# A nanobody at the surface of an ATP-binding cassette protein

The starting design was a nanobody (VHH) modelled against the N-terminus and nearby strands of its target, an ATP-binding cassette domain-containing protein.

Target sequence: MRDFAILTDNVTKRFEDVVAVDHVSLYVEKGELFGLLGPNGAGKTTTINILSGLLKPTSGYAIVGGYNVQKENAKVREVIGVCPQETAIYPYLTGAENIELFGNLYALDKNTLSKRKDMLLERMELTQDAKRRVEKYSGGMKRRLSLILALIHDPQIVFLDEPTIGMDPQSRRAVWDFMRELKNEGKTIFLTTHYMEEAEELCDRVGIIDHGKIIALDTPGELISKNKVKNLEEVFIKFTGRKIREEL

Starting nanobody: QVQLVESGGGLVQPGGSLRLSCAASGFGDTPLFMNWVRQPPGKGLEWVSDIDAYSDSPQYVDSVEGRFTIIRDNDKKMVYLQMTSLKTEDTAVYYCARDVYSRGKREFDHEGQGTQVTVSS

This is the structural model for those sequences.
């Protein structure tokens, strides 16, 4: 029998005359690396914001970590980490100071925080820059710091909104390797992306989203083979008649 | 309100086959999972199989894997259970059901009368 980390039931979000998420039903099993693939504006960020409790849906509901997100938001926040597309880091603090601040918000004891800080800094290759103020960080360094902040409290479920956007290929590959390590530790990962290669390389299953609706959901291999195409971009084109690439 | 109407049961000999049907009605939203559960004589409900709305990777309890096939047709709002190589221990009332997920537990919401399957020589 299935063991779900994330489940949605006809989640809908309307902003005045725009339906950003339209009856989205999906599930993610514990320990799964799941990707939501689609063009910008397709509902990816809105979906993550609903699942993480930052945004209340117009209708439908979501269960995350066994908790109803709308009714038990505080409990959900204890078991999740969120790496948003736009980082909310303090530019006049150092990298280490940002990590310590966020770790203290989760009431981590000093020894646990110090050990996790050092481990995550090393893994994200930021140890030598930890004492520099974040305003001096490149965009890629800020993104890696944002990943550390999402993980400092050791969550079981991690939400990543466009986690490698704007990264060079080497940095992107390093983040992908780290995500695989987290999955191998038993973490559940829900990421959004508009890059087909990211979905194909990382995800156990991919939900393709367009105009706020899930139009297909399967393993990347099954999506490609069932539709007799070469890659996930061609799957998207087959269902929609459009390319997935960001042009705005 | 969702209504679930099971049919297709009957008396069959061991080794035989049956195809159960479940007609789902009530509103337009498609449930993420549909399930078959069964109640053997004098026992509680046991889960048999599920299938998602995308018909991706159906699952089965070990005792029926390889013998039963769950099929879902969202356009017709139907779920089927194709049973083959039936055994006397498959004797039960079979229900289709939606998932209800509450407080970390997956529960099954069935409202139909079920359909009796009896496997006996």
């Amino acid at each position: 029998m299935r063991d779900f980390a994330i489940l949605t039931d006809n989640v809908t979000k309307r902003f005045e005359d725009v339906v950003a998420v339209d009856h989205v039903s999906l599930y993610v099993e514990k320990g799964e690396l799941f990707g939501l693939l689609g063009p910008n504006g397709a509902g990816k960020t809105t979906t993550i914001n609903i699942l993480s409790g930052l945004l209340k849906p117009t209708s439908g509901y979501a269960i995350v970590g066994g908790y109803n997100v709308q009714k038990e938001n505080a409990k959900v926040r204890e078991v999740i980490g969120v790496c948003p597309q736009e980082t909310a880091i303090y530019p006049y603090l150092t990298g280490a100071e940002n990590i310590e601040l966020f770790g203290n918000l989760y009431a981590l004891d000093k020894n646990t925080l110090s050990k996790r800080k050092d481990m995550l800094l090393e893994r994200m290759e930021l140890t030598q820059d930890a004492k520099r103020r974040v305003e001096k960080y490149s965009g890629g360094m800020k993104r890696r710091l944002s990943l550390i902040l999402a993980l400092i409290h050791d969550p079981q479920i991690v939400f990543l909104d466009e986690p490698t956007i704007g990264m060079d290929p080497q940095s992107r590959r390093a983040v992908w390797d780290f995500m695989r390590e987290l999955k191998n530790e038993g973490k559940t990962i829900f990421l959004t992306t508009h890059y087909m290669e990211e979905a194909e390389e990382l995800c156990d299953r991919v939900g393709i989203i367009d105009h706020g609706k899930i139009i297909a959901l399967d393993t990347p291999g099954e999506l490609i083979s069932k539709n007799k195409v070469k890659n996930l971009e061609e799957v998207f084109i087959k269902f929609t008649g459009r390319k997935i690439r960001e042009e705005l | 309100q969702v209504q679930l109407v099971e049919s297709g049961g009957g008396l069959v000999q061991p080794g035989g086959s049956l195809r159960l049907s479940c007609a789902a009605s009530g509103f337009g939203d498609t449930p993420l999972f549909m399930n078959w559960v069964r109640q053997p004589p004098g026992k509680g409900l046991e889960w048999v199989s599920d299938i998602d709305a995308y018909s991706d990777s159906p699952q089965y309890v070990d005792s029926v894997e390889g013998r039963f096939t769950i099929i879902r047709d969202n356009d017709k709002k139907m779920v089927y259970l194709q049973m083959t190589s039936l055994k006397t221990e498959d004797t039960a009332v079979y229900y289709c059901a939606r998932d209800v997920y509450s407080r970390g537990k997956r529960e099954f919401d069935h409202e139909g009368q079920g359909t009796q399957v009896t496997v006996s020589s």

Nothing was measured experimentally; all structures and binding effects were computed. Numbering runs sequentially along each chain and follows no antibody scheme.

The binder's Trp47 and Phe108 lay against target Met1, while its Asp50 formed a salt bridge with target Arg2. Binder Leu32 and Phe33 covered target Tyr27 and its surroundings, and binder Tyr54 reached target Ile214 and Leu217. Each trial changed the parent sequence, meaning the best binder up to that point.

## The Ile214 patch and the Tyr27 strand

In trial 1, judged against the parent sequence, p.Tyr54Asn with p.Arg103Tyr diminished predicted binding. Tyr54 had rested on target Ile214 and Leu217 and hydrogen-bonded to the Ser25 backbone, whereas Arg103 had no consistent partner. The variant could not be placed reliably, so losing the ring's hydrophobic cover was only a plausible cause.

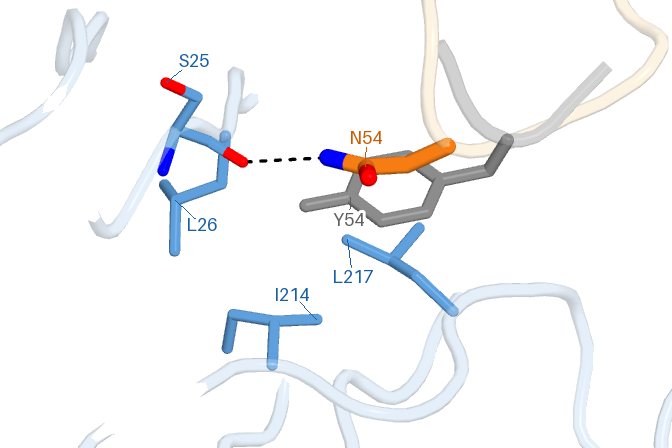
The change p.Tyr54Asn near target Ser25, Ile214 and Leu217, with the old side chain gray, the new one orange and target residues blue. Only one of the repeated predictions is pictured each time, with dashes for its possible hydrogen bonds; only those that persist from model to model count as bonds in the text.

Trial 2 introduced p.Leu32Ala. The predicted outcome was a loss of affinity. Alanine still met target Ser25 and Leu26 but no longer reached Tyr27, suggesting that leucine's extra length was useful in this setting.

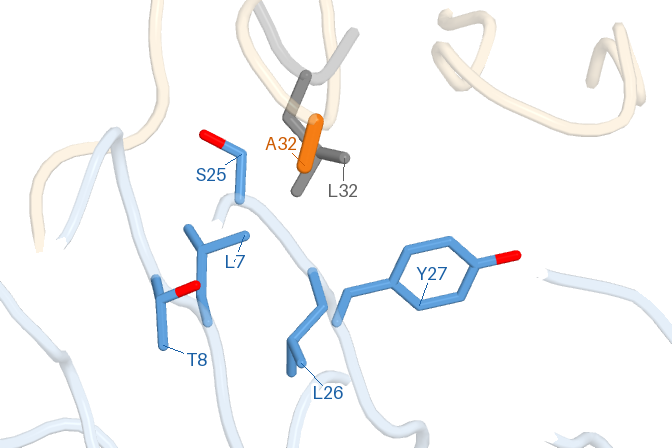
The change p.Leu32Ala beside target Ser25, Leu26 and Tyr27.

## The N-terminal loop and its neighbours

The modelled complex in trial 3 suggested that p.Gln59Leu tightened binding. Glutamine had touched target Arg2, and leucine reached Met1 as well. A nonpolar side chain plausibly suited both methionine and the aliphatic stem of arginine. The change was carried forward.

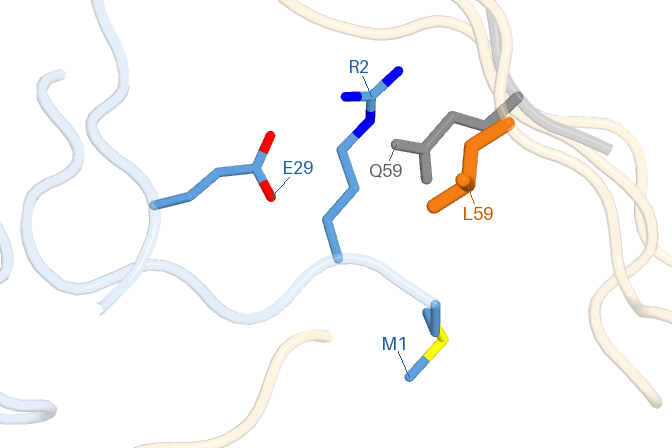
The change p.Gln59Leu beside target Met1 and Arg2.

In trial 4, p.Leu32Ala and p.Phe33Val together raised predicted affinity, and both entered the parent sequence. Ala32 again lost target Tyr27, while Val33 kept Phe4 and Tyr27 but released Arg2. Elsewhere, binder Arg98 gained a salt bridge to target Asp9, Asp99 met target Phe4, and Arg106 hydrogen-bonded to the target's Arg2 backbone, although Ser55 drew back from target Asp218.

Since Ala32 alone had been unfavorable in the starting design, the benefit probably came from Val33 or the combination. Two smaller side chains may have let neighbouring residues settle closer.

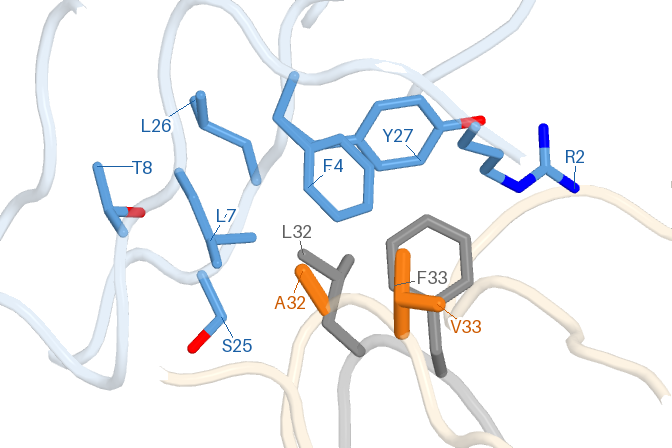
The changes p.Leu32Ala and p.Phe33Val among target Arg2, Phe4, Ser25 and Tyr27.

With p.Thr30Phe and p.Leu59Thr in trial 5, the binder was predicted to hold the target less firmly. Position 30 still only grazed target Ser25, and position 59 still met Arg2. Binder Tyr101 traded packing against target Phe4 for a hydrogen bond to its backbone, and Asp99 gained target Leu7. These contacts did not clearly explain the loss.

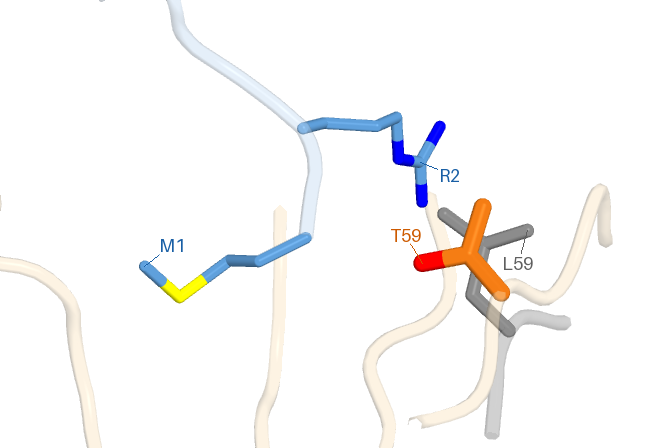
The change p.Leu59Thr beside target Met1 and Arg2.

Compared with the parent sequence, p.Arg103Lys and p.Arg106Leu in trial 6 conferred weaker computed binding. Lys103 lost faint contacts with target Tyr67 and Glu72. Leu106 kept target Met1 but gave up Phe4 and the hydrogen bond to the Arg2 backbone, which a leucine side chain cannot donate. That seemed the likelier cost, though neither change was tested alone.

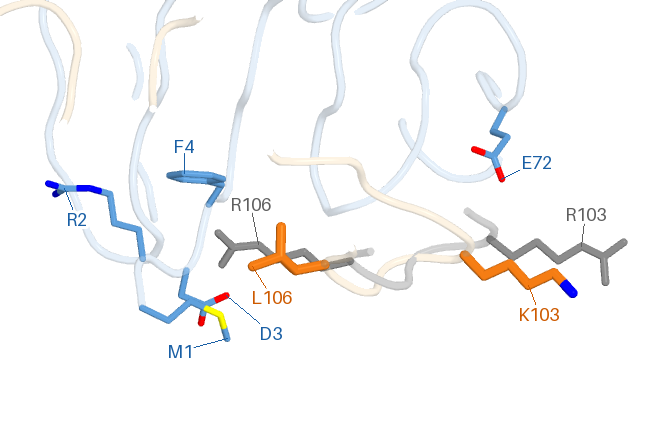
The changes p.Arg106Leu and p.Arg103Lys with target Met1, Arg2, Phe4 and Glu72.

## Around Asn10, Ser25 and Tyr27

Trial 7 combined p.Asp29Phe, p.Ala32Leu and p.Arg103Gly. The prediction was a large loss of affinity. Phe29 merely brushed target Asn10 and His23, whereas the Asp29 backbone had hydrogen-bonded to Asn10. Leu32 regained target Tyr27, and position 103 stayed peripheral. Binder Gly104 gained a backbone hydrogen bond with target Gly66, but Asp99 left target Phe4. The loops may have shifted at a cost exceeding the restored packing.

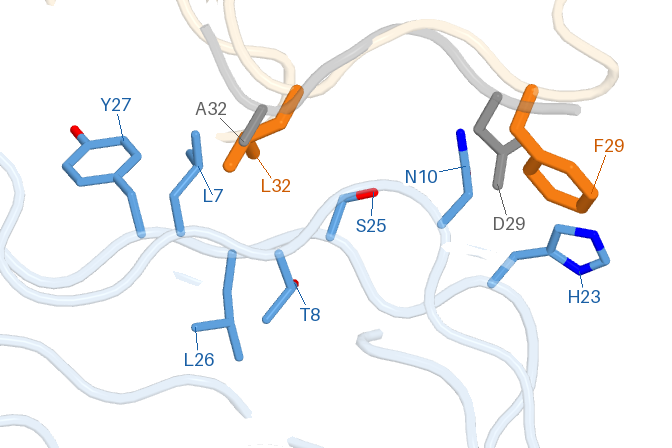
The changes p.Ala32Leu and p.Asp29Phe near target Asn10, His23, Ser25 and Tyr27.

Modelling in trial 8 suggested that p.Tyr54Phe left binding about the same, and the parent sequence stayed. Removing the hydroxyl eliminated the hydrogen bond to the target's Ser25 backbone, but the ring still covered Ile214 and Leu217. Hydrophobic packing therefore appeared to be this position's main contribution.

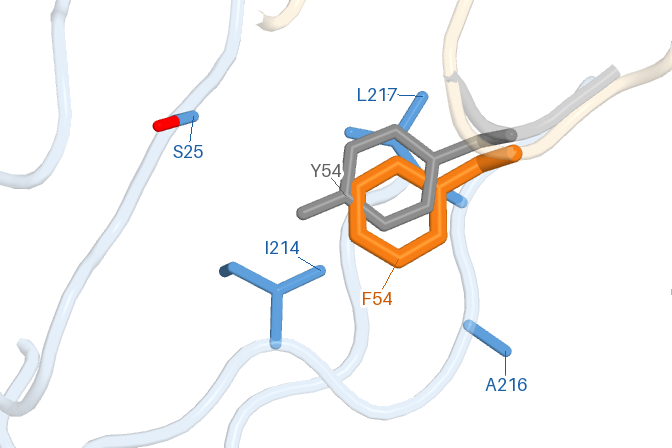
The change p.Tyr54Phe beside target Ser25, Ile214 and Leu217.

In trial 9, p.Asp29Tyr, p.Ala32Phe and p.Leu59Thr sharply lowered predicted affinity. The binder adopted a different pose, with Phe32 against target Phe4, Leu7 and Tyr27 instead of Ser25 and Leu26. Positions 29 and 59 lost their respective target partners, Asn10 and Arg2. The bulky ring at 32 may have been hard to accommodate in the previous orientation.

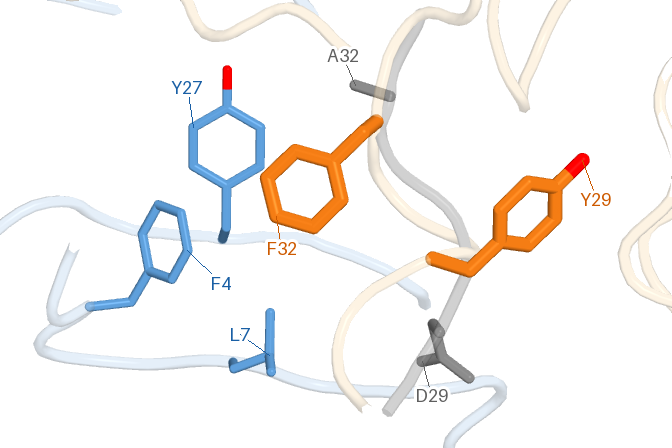
The changes p.Ala32Phe and p.Asp29Tyr with target Phe4, Leu7 and Tyr27, the old binder overlaid on the new pose.

With p.Gly28Asn in trial 10, the modelled binder held the target about as firmly as before. Glycine had only skimmed target Asn10 and His23, and asparagine found no lasting partner, as might be expected at an interface rim. The change was not kept.

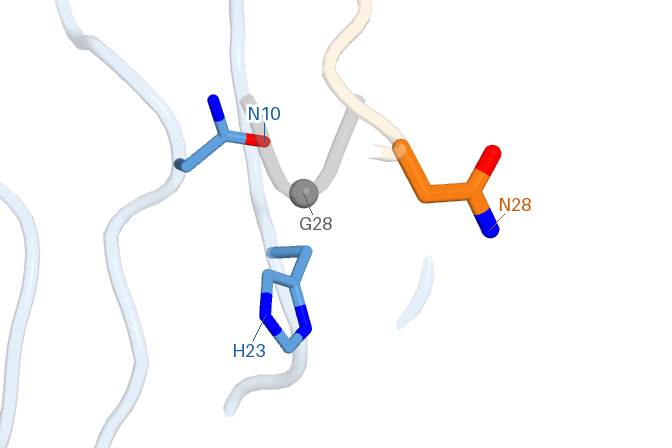
The change p.Gly28Asn near target Asn10 and His23.

Against the parent sequence, p.Asp29Leu and p.Asp52Glu in trial 11 diminished predicted binding. Glu52 kept its packing and hydrogen bond with target Tyr27 and added a salt bridge to Arg205. However, position 29 lost its backbone hydrogen bond to target Asn10, and binder Tyr54 lost its bond to target Ser25. The new charge pair apparently could not offset the wider disturbance.

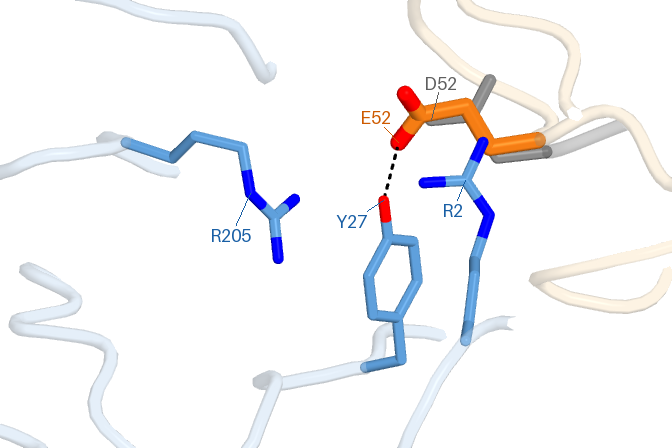
The change p.Asp52Glu among target Arg2, Tyr27 and Arg205.

Trial 12 brought p.Ala32Leu, p.Asp56Gly and p.Leu59Thr. The computed outcome was reduced affinity. Leu32 reached target Tyr27, Thr59 stayed on Arg2, and position 56 remained unengaged. Binder Asp99 and Tyr101 both lost target Phe4, suggesting that packing gained in one place was paid for in another.

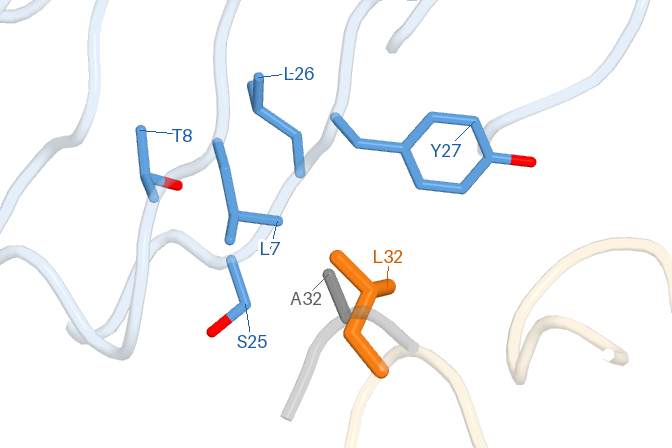
The change p.Ala32Leu beside target Ser25, Leu26 and Tyr27.

The model for trial 13 suggested that p.Gly28Glu made little difference to binding, and it was not retained. Glutamate lay against target His23, and binder Gly104 formed a backbone hydrogen bond with target Gly66. These peripheral additions seemed to offer no net benefit.

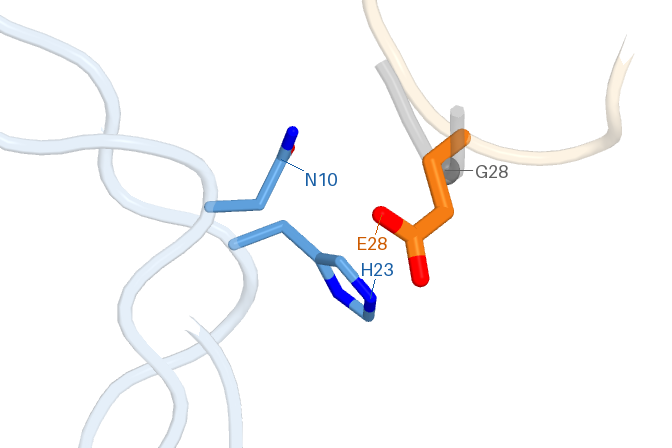
The change p.Gly28Glu near target Asn10 and His23.

## The charges at Arg2 and Asp9

In trial 14, p.Asp50Glu and p.Ser55Gly greatly lowered predicted affinity. Asp50 had formed a salt bridge with target Arg2, while Ser55 had scarcely reached Asp218. No dependable pose emerged, leaving the cause uncertain. Glutamate's extra methylene may have misplaced the charge, or glycine may have loosened the loop.

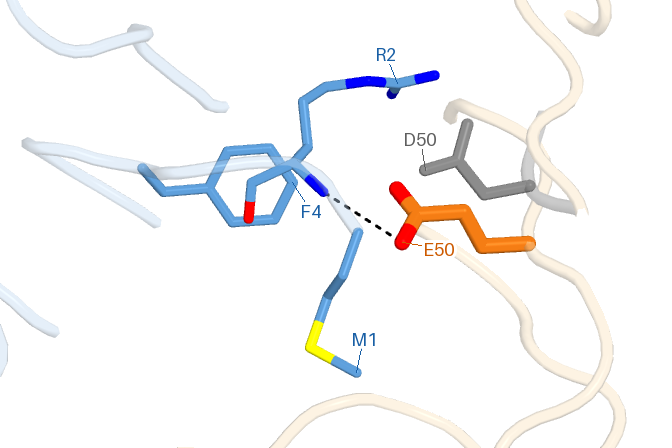
The change p.Asp50Glu beside target Met1, Arg2 and Phe4.

With p.Pro31Leu, p.Ser57Asp and p.Leu59Gln in trial 15, the binder was predicted to hold the target more firmly, and all three were carried forward. Leu31 met target Asp9, where proline had made no stable contact. Asp57 kept the backbone hydrogen bond to target Arg2 and added a salt bridge, while Gln59 both touched that arginine and bonded to its backbone. The binder's Thr30 backbone also bonded to target Ser25.

Glutamine had ranked below leucine in trial 3, so its value may have depended on its neighbours, or the other changes may have outweighed it.

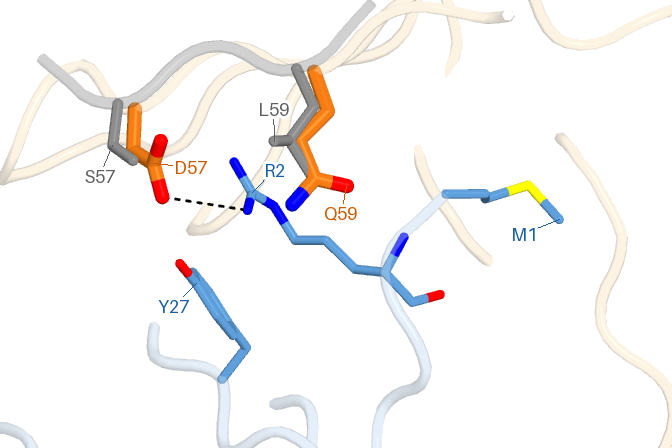
The changes p.Leu59Gln and p.Ser57Asp near target Met1, Arg2 and Tyr27.

Judged against this new parent sequence, p.Leu31Asp, p.Tyr54Phe and p.Asp57Lys in trial 16 conferred much weaker predicted binding. Asp31 placed a negative charge near target Asp9, and Lys57 forfeited the salt bridge to Arg2. Phe54 kept its packing but lost the bond to target Ser25. New hydrogen bonds from binder Asp52 and Gly104 to target Tyr27 and Gly66 did not compensate. Because Phe54 had been roughly neutral in trial 8, the mismatched charges were the likelier cause.

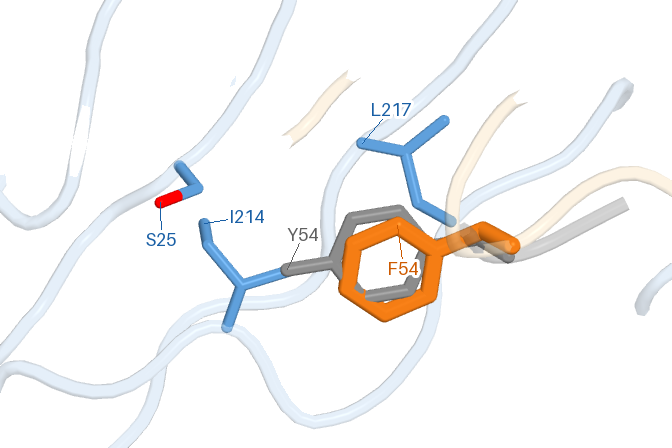
The change p.Tyr54Phe with target Ser25, Ile214 and Leu217.

## The whole interface

The best design came from trial 15: QVQLVESGGGLVQPGGSLRLSCAASGFGDTLAVMNWVRQPPGKGLEWVSDIDAYSDDPQYVDSVEGRFTIIRDNDKKMVYLQMTSLKTEDTAVYYCARDVYSRGKREFDHEGQGTQVTVSS

It differed from the start by p.Pro31Leu, p.Leu32Ala, p.Phe33Val and p.Ser57Asp. Its interface was modelled with confidence, and its predicted binding was far better.

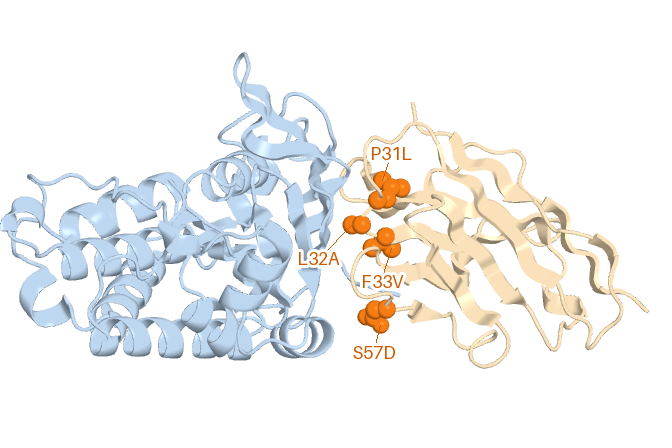
The final complex, with the target pale blue, the binder pale orange and side chains that differ from the start as orange spheres.

The predictions favored a binder that surrounded the target's N-terminus. Target Arg2 was served by the short acids Asp50 and Asp57, with Gln59 and Arg106 donating hydrogen bonds to its backbone. The binder's aromatic Trp47 and Phe108 covered target Met1, while Val33, Asp99 and Tyr101 met target Phe4.

Further out, they favored small nonpolar residues together at binder positions 32 and 33, an aromatic ring at 54, and Leu31 and Arg98 facing target Asp9. Position 28 tolerated both replacements tried. They disfavored combinations that put like charges near target Arg2 or Asp9, replaced binder Asp29, Asp50 or Arg106, or added bulk at 32 beside Val33.